The starting design is a 94-residue helical minibinder that lays its first two helices against a helical face of a ferritin-like domain-containing protein from Hymenobacter.

Target: MNQQALKDLIKTALSALQSGGEVGAKATADALKAATNPDLRAALNQDIEVAKDWTKRIEAAIAEVGGVPSQDNKIVEAHYEVSKETQKEAETETVRDLGIISSAQLSLLYWVASFGTLREYAEAAGYTQTAQAMQQSLHEAKQADEQYTAIAKSILATK

Starting design: GDDDDEEEERAAEEAAEEVAGHARELAQELAEAVERGADDDRIERLQRRIKFVRGVLKRLQRNHPGNPRIKKVADPAINEARPVLVQSLIAQLQ

Backbone model:
Amino acid sequence: MNQQALKDLIKTALSALQSGGEVGAKATADALKAATNPDLRAALNQDIEVAKDWTKRIEAAIAEVGGVPSQDNKIVEAHYEVSKETQKEAETETVRDLGIISSAQLSLLYWVASFGTLREYAEAAGYTQTAQAMQQSLHEAKQADEQYTAIAKSILATK
Amino acid sequence: GDDDDEEEERAAEEAAEEVAGHARELAQELAEAVERGADDDRIERLQRRIKFVRGVLKRLQRNHPGNPRIKKVADPAINEARPVLVQSLIAQLQ
Repeated sequence: MNQQALKDLIKTALSALQSGGEVGAKATADALKAATNPDLRAALNQDIEVAKDWTKRIEAAIAEVGGVPSQDNKIVEAHYEVSKETQKEAETETVRDLGIISSAQLSLLYWVASFGTLREYAEAAGYTQTAQAMQQSLHEAKQADEQYTAIAKSILATK
Repeated sequence: GDDDDEEEERAAEEAAEEVAGHARELAQELAEAVERGADDDRIERLQRRIKFVRGVLKRLQRNHPGNPRIKKVADPAINEARPVLVQSLIAQLQ
């Protein structure tokens, strides 16, 4: 295994998460402004707070690996653009809430994949603090995804 | 910057107030459900919702430890929900 090539991949991945975190924070704040269901609003507020912890962990990871290149996260930017359009097209508050949930879960799956692969790569490269931080964030992303499913079920069960 | 920090703290305070209010409404709803003898599914769904929103309040406190307004709002909501959760568990054992 070329260890330097693996470390360069890790640095690129961390840079993407740093940029994605900034865009994602804006997206979550905008979704909160539009959301009406109280459980959904509580979940969005939780995600805002969890994202602050992710930001701290990503910055610590960047320090462990010795810095990262600058990068725009085109994937998270696209998720944000699609979410805005979905919210705009919703004809009722309930449908808008369901669209917000859908967008949040799509974004969370990006984070699950990103944290999961970065955990493994960081461990193989000897970046043990980064691997531990990515494991914690992976756990949180999976829990958030499950919570949104529960909220969607609750919304769909009422009229 | 300093403006971003102040805005973040205000947003967290607003979040805490809103979530605390929701937690109190859920606790009242659970207490009423227990009193009426609601089925286990309804009681369990309310318990899970209350536990989740209590978790949101605890994370807000943890992330904003120097903000006394968040603690002042969150502690009563967290503490008041506990006896209702306990009573609902006792009722389910009957």

All structures and effects on binding here come from computer prediction, not from measurement.

On binder helix 1, Glu8 and Glu18 form salt bridges with target Lys52 and Arg41. Ala15, Val19 and His22 rest against target Asn45, Ala42 and Pro38, respectively, and His22 also hydrogen-bonds to target Asp39.

On helix 2, Arg49 pairs with that same Asp39, while Phe52 lies across target Ala42, Ala43, Gln46 and Gln147. Val56 meets target Gln46, and Arg59 reaches over target Glu49 and Val50 to form salt bridges with Asp53 and Glu140. Binder Leu60, Asn63 and the loop residue His64 gather around target Glu49.

Every substitution is made in the binder, and each candidate is compared with the current lead, initially the starting design.

## Candidate 1

Phe52 covers the target's Ala42 patch, and Leu60 leans on target Glu49. Do Phe52→Trp and Leu60→Ser loosen the predicted hold on the target?

Yes, greatly. The binder adopts a different pose, in which neither new residue keeps a steady contact. Tryptophan may be too bulky for the patch, and serine too short to replace leucine.

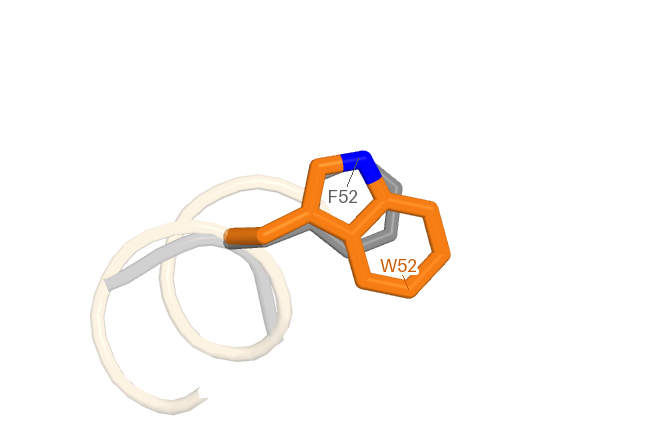
Phe52→Trp, with the old binder laid onto the new pose and no target residue near enough to draw; close-ups show old side chains in gray, new ones in orange and target residues in blue. Throughout, dashed lines are the polar contacts of just the one model drawn; the discussion ignores those that don't recur across predictions.

## Candidate 2

Ala15 sits against target Asn45, and His22 touches target Pro38 and Asp39. With Ala15→Met and His22→Asn, is predicted binding stronger or weaker?

Much weaker. Met15 reaches target Leu32 as well as Asn45, but Asn22 only grazes Pro38 and loses the hydrogen bond. The pose shifts, costing other contacts, including binder Arg59's salt bridge to target Glu140. Either a longer side chain at 15 or a shorter one at 22 could unseat the helix.

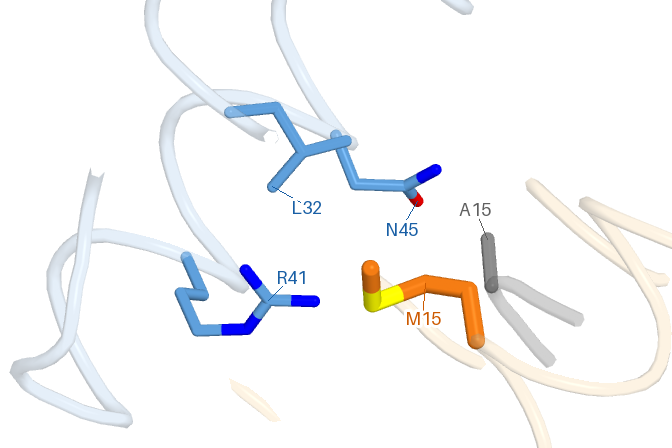
Ala15→Met with target Leu32, Arg41 and Asn45.

## Candidate 3

His22 and Arg49 both engage target Asp39. How does computed binding shift, if at all, with His22→Tyr and Arg49→Glu?

It hardly shifts. The pose is different, however, and neither new residue holds a steady contact. Glutamate would be expected to repel Asp39, so the tie probably reflects another way of docking and says little about tolerance in the original one.

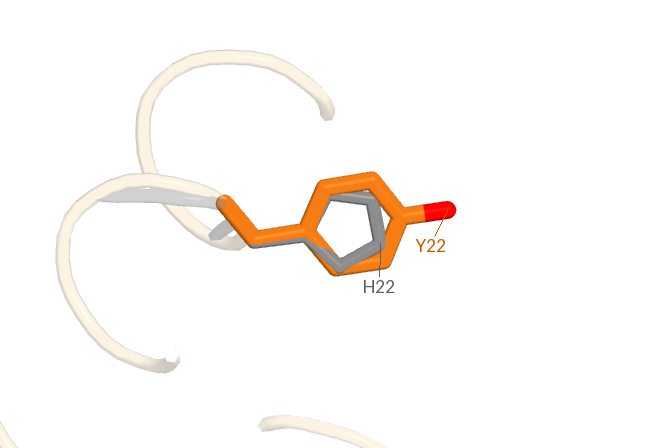
His22→Tyr, with the old binder laid onto the new pose and no target residue near enough to draw.

## Candidate 4

Val19 rests on target Ala42, while Arg36 has no steady target contact. Is predicted binding enhanced by Val19→Thr and Arg36→Asn?

Yes, and this becomes the current lead, carrying both substitutions forward. Thr19 brushes target Asn45, and Asn36 stays clear of the target. Threonine is about valine's size and adds a hydroxyl that may suit a polar neighbor, but the contacts do not explain the gain or show which substitution supplies it.

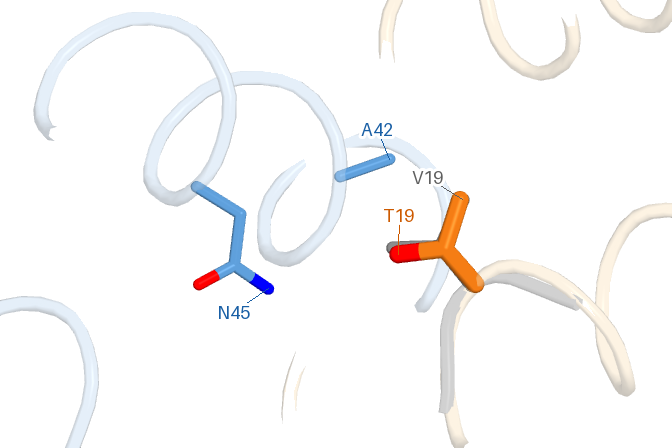
Val19→Thr with target Ala42 and Asn45.

## Candidate 5

His22 lies by target Pro38 and Asp39, and Phe52 covers the alanine patch. Do His22→Arg and Phe52→Arg reduce the modelled grip?

No, it stays about the same, and the current lead stands. The binder docks differently, with neither arginine in steady contact. A charged side chain seems a poor match for the target's alanines, though the new pose leaves that fit untested.

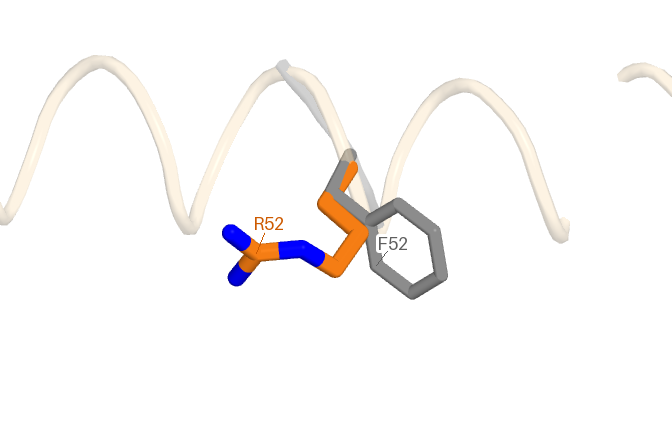
Phe52→Arg, with the old binder laid onto the new pose and no target residue near enough to draw.

## Candidate 6

His22 hydrogen-bonds to target Asp39, and Arg49 forms a salt bridge with it. Do His22→Asn and Arg49→His make a stronger or weaker predicted binder?

A far weaker one. Both positions lose their contacts and the pose shifts, also separating binder Glu8, Ala15 and Arg59 from target Lys52, Asn45 and Glu140. The shorter, largely neutral replacements probably cannot secure Asp39.

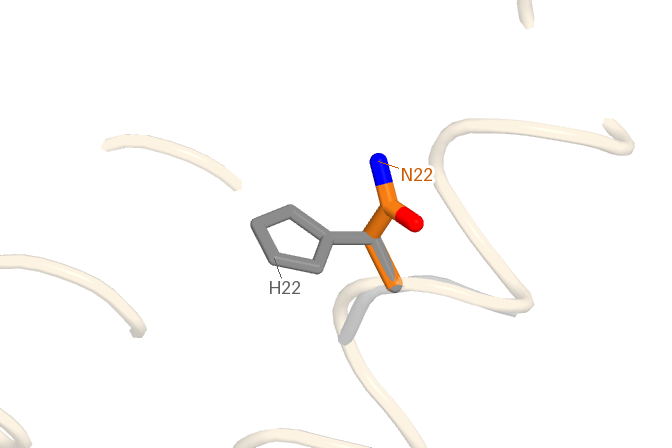
His22→Asn, with the old binder laid onto the new pose and no target residue near enough to draw.

## Candidate 7

Glu8 pairs with target Lys52, and His22 meets target Pro38 and Asp39. Which way, if any, does predicted binding move with Glu8→Asn and His22→Val?

Downward. Asn8 has no steady contact, Val22 only skims Pro38, and binder Arg59 comes close to the like-charged target Arg57. Asparagine lacks a charge and valine's side chain cannot hydrogen-bond, so both changes may contribute.

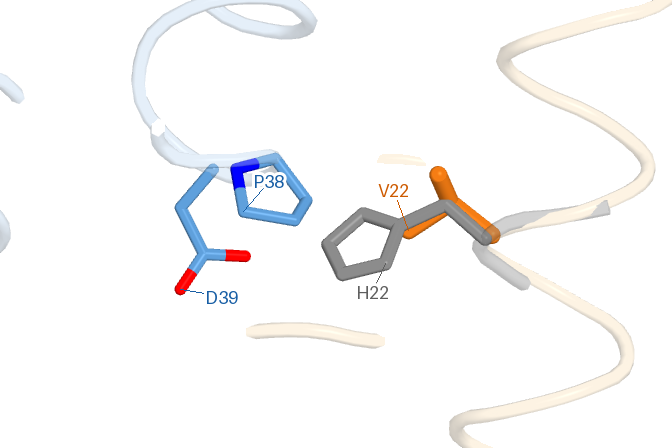
His22→Val with target Pro38 and Asp39.

## Candidate 8

Glu18 pairs with target Arg41, and Phe52 lies on the alanine patch. Do Glu18→Arg and Phe52→Ala enhance computed binding?

No, it is essentially unaltered. The pose changes, and neither new residue touches the target steadily. Facing Arg41 with another positive charge while removing the ring plausibly disfavors the original arrangement; the contacts do not explain why the new one does as well.

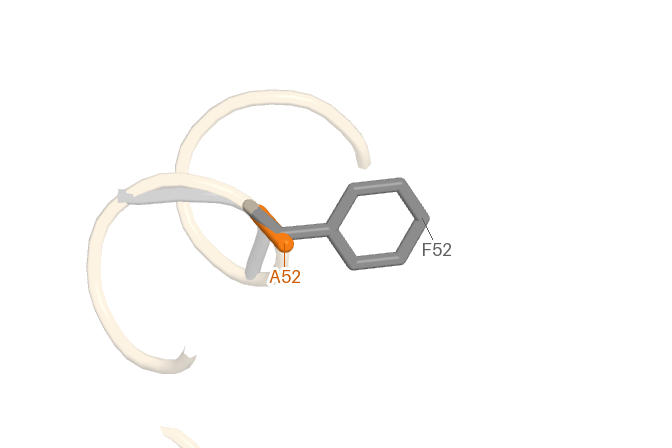
Phe52→Ala, with the old binder laid onto the new pose and no target residue near enough to draw.

## Candidate 9

Arg49 forms its salt bridge with target Asp39, while Gly55 just brushes target Gln46. Do Arg49→Gln and Gly55→Thr weaken the predicted hold?

Yes, sharply. Gln49 still lies against Asp39 and hydrogen-bonds to it, and Thr55 touches Gln46 only lightly. A neutral hydrogen bond may be a poor replacement for a charge pair in this pose, although the branched threonine could also be responsible.

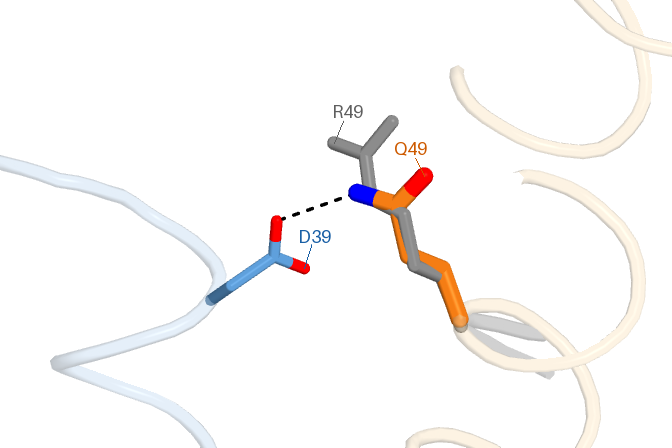
Arg49→Gln with target Asp39.

## Candidate 10

Binder Val53 and Arg62 only graze target Ala42 and Asp53, respectively. Is the Val53→Leu and Arg62→Leu candidate expected to bind more strongly or more weakly?

Neither: it is about on par with the current lead. Leu53 still grazes Ala42, Leu62 has no steady contact, and binder Asn63 now nestles against target Glu49. Both substituted positions seem too peripheral for these changes to matter much.

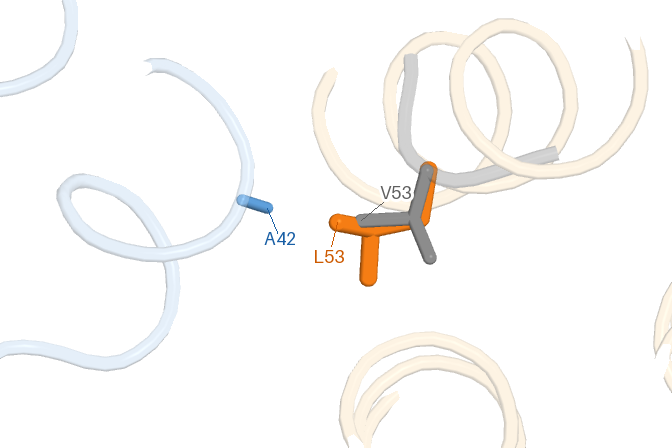
Val53→Leu with target Ala42.

## Candidate 11

Glu8 pairs with target Lys52, and Val56 presses against target Gln46. What happens to modelled binding with Glu8→Gly and Val56→Ala?

It falls a long way. Gly8 loses the contact, while Ala56 still meets Gln46 with a smaller side chain. Glycine removes the negative charge and tends to destabilize helices, and alanine fills less space, so either may be costly.

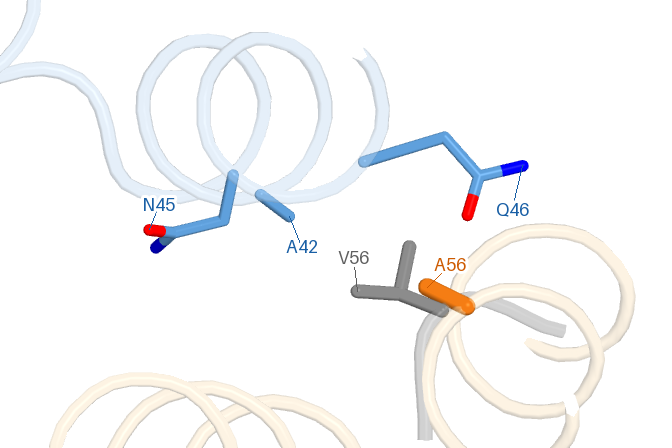
Val56→Ala with target Ala42, Asn45 and Gln46.

## Candidate 12

Val56 and Leu60 lie against target Gln46 and Glu49. Do Val56→Tyr and Leu60→Lys improve predicted binding?

No, they diminish it. The binder takes a different pose with neither residue in steady contact, so the lysine gains no salt bridge to Glu49. Tyrosine may be too large for the space valine occupies.

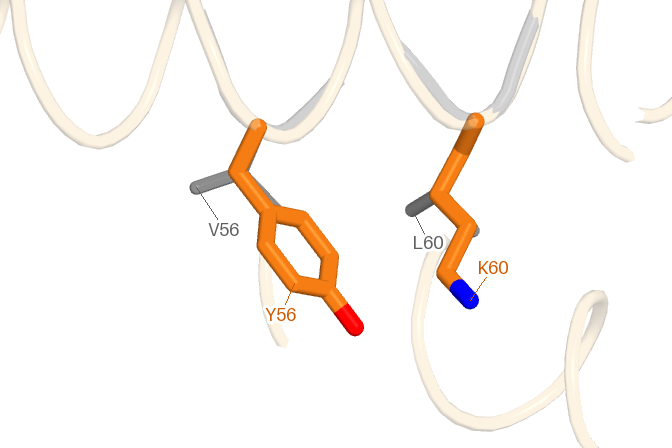
Val56→Tyr and Leu60→Lys, with the old binder laid onto the new pose and no target residue near enough to draw.

## Candidate 13

Arg49 holds target Asp39, one helical turn from where Phe52 covers the alanines. Do Arg49→Pro and Phe52→Trp lessen the computed hold?

Yes, by a wide margin. The pose changes and both positions lose their contacts. Proline removes the charge and probably distorts helix 2. Tryptophan again accompanies a large loss and a new pose, though never as the only substitution.

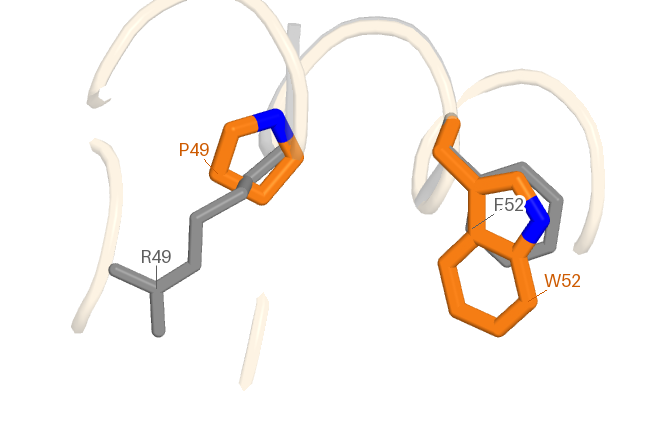
Arg49→Pro and Phe52→Trp, with the old binder laid onto the new pose and no target residue near enough to draw.

## Candidate 14

Glu18 pairs with target Arg41, and Phe52 spans target Ala42, Ala43, Gln46 and Gln147. Is predicted binding stronger or weaker with Glu18→Trp and Phe52→Tyr?

It is about level, so the current lead stays. Tyr52 keeps the same partners, probably because its ring matches phenylalanine's. Trp18 spreads over target Pro38, Arg41 and Ala42, which may offset the lost salt bridge. Contact with target Asn45 passes from binder Ala15 to Val56.

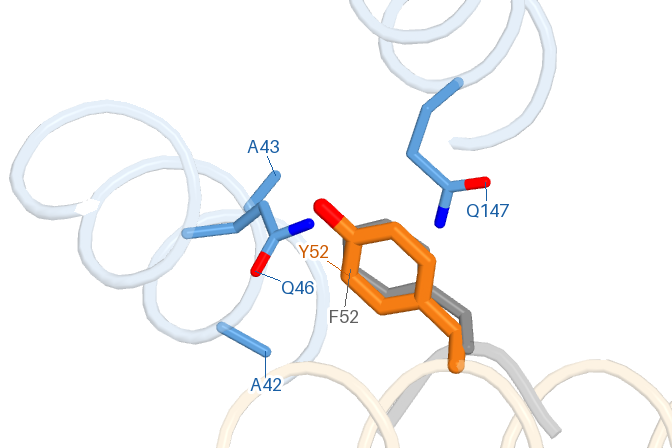
Phe52→Tyr with target Ala42, Ala43, Gln46 and Gln147.

## Candidate 15

Glu8 forms a salt bridge with target Lys52, while Asp75, on helix 3, has no steady target contact. How does predicted binding respond to Glu8→Asp and Asp75→Gln?

It rises, and the current lead now includes both substitutions. Asp8 only brushes Lys52, and Gln75 makes no steady contact, so the contacts do not account for the gain. Aspartate keeps a negative charge nearby, and glutamine generally suits a helix better than aspartate, but neither effect is isolated.

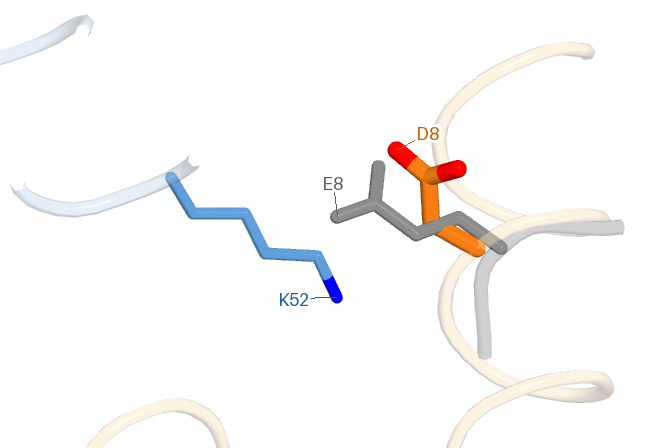
Glu8→Asp with target Lys52.

## Candidate 16

Glu18 pairs with target Arg41, and Leu60 rests on target Glu49. Is modelled binding enhanced by Glu18→Met and Leu60→Ile?

No, it is diminished. Both residues keep their partners, but the salt bridge is gone. Methionine may offer too little surface to compensate as tryptophan appears to, and isoleucine's branching is less favorable in a helix.

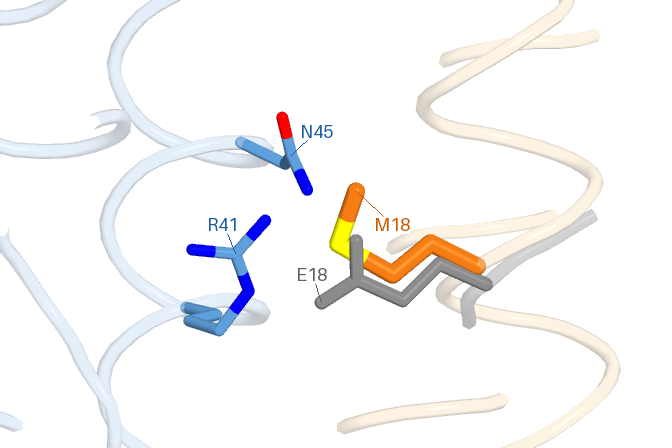
Glu18→Met with target Arg41 and Asn45.

## What the target wants

The best design overall is candidate 15, which carries Glu8→Asp, Val19→Thr, Arg36→Asn and Asp75→Gln. It has a confidently modelled interface and better predicted binding than the start.

Final design: GDDDDEEDERAAEEAAEETAGHARELAQELAEAVENGADDDRIERLQRRIKFVRGVLKRLQRNHPGNPRIKKVAQPAINEARPVLVQSLIAQLQ

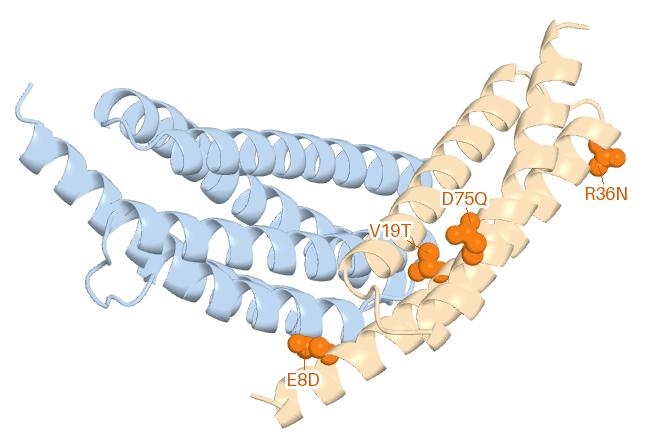
The final complex, with the target in pale blue, the binder in pale orange and the side chains that differ from the start as orange spheres.

The predictions favor preserving the central contacts and making modest changes around them. Because the substitutions come in pairs, preferences at single positions remain inferences.

In this pose, the target's Ala42 and Ala43 patch suits phenylalanine or tyrosine at binder position 52. Target Asp39 is best served by a hydrogen bond from His22 and a positive charge from Arg49. Target Arg41 suits Glu18, with a broad tryptophan ring as a possible alternative. Compact, nonpolar Ala15, Val56 and Leu60 fit against target Asn45, Gln46 and Glu49. Binder Arg59 pairs with target Asp53 and Glu140, while Asn63 and His64 hydrogen-bond to target Glu49; these binder residues persist throughout but are never varied. At the edge, the predictions favor an acidic residue at binder position 8, even without a firm salt bridge.

They argue against tryptophan at binder position 52, asparagine or valine at 22, neutral residues at 49, and marked size changes at 56. A tie reached through a different pose is no evidence that the original contacts can be spared.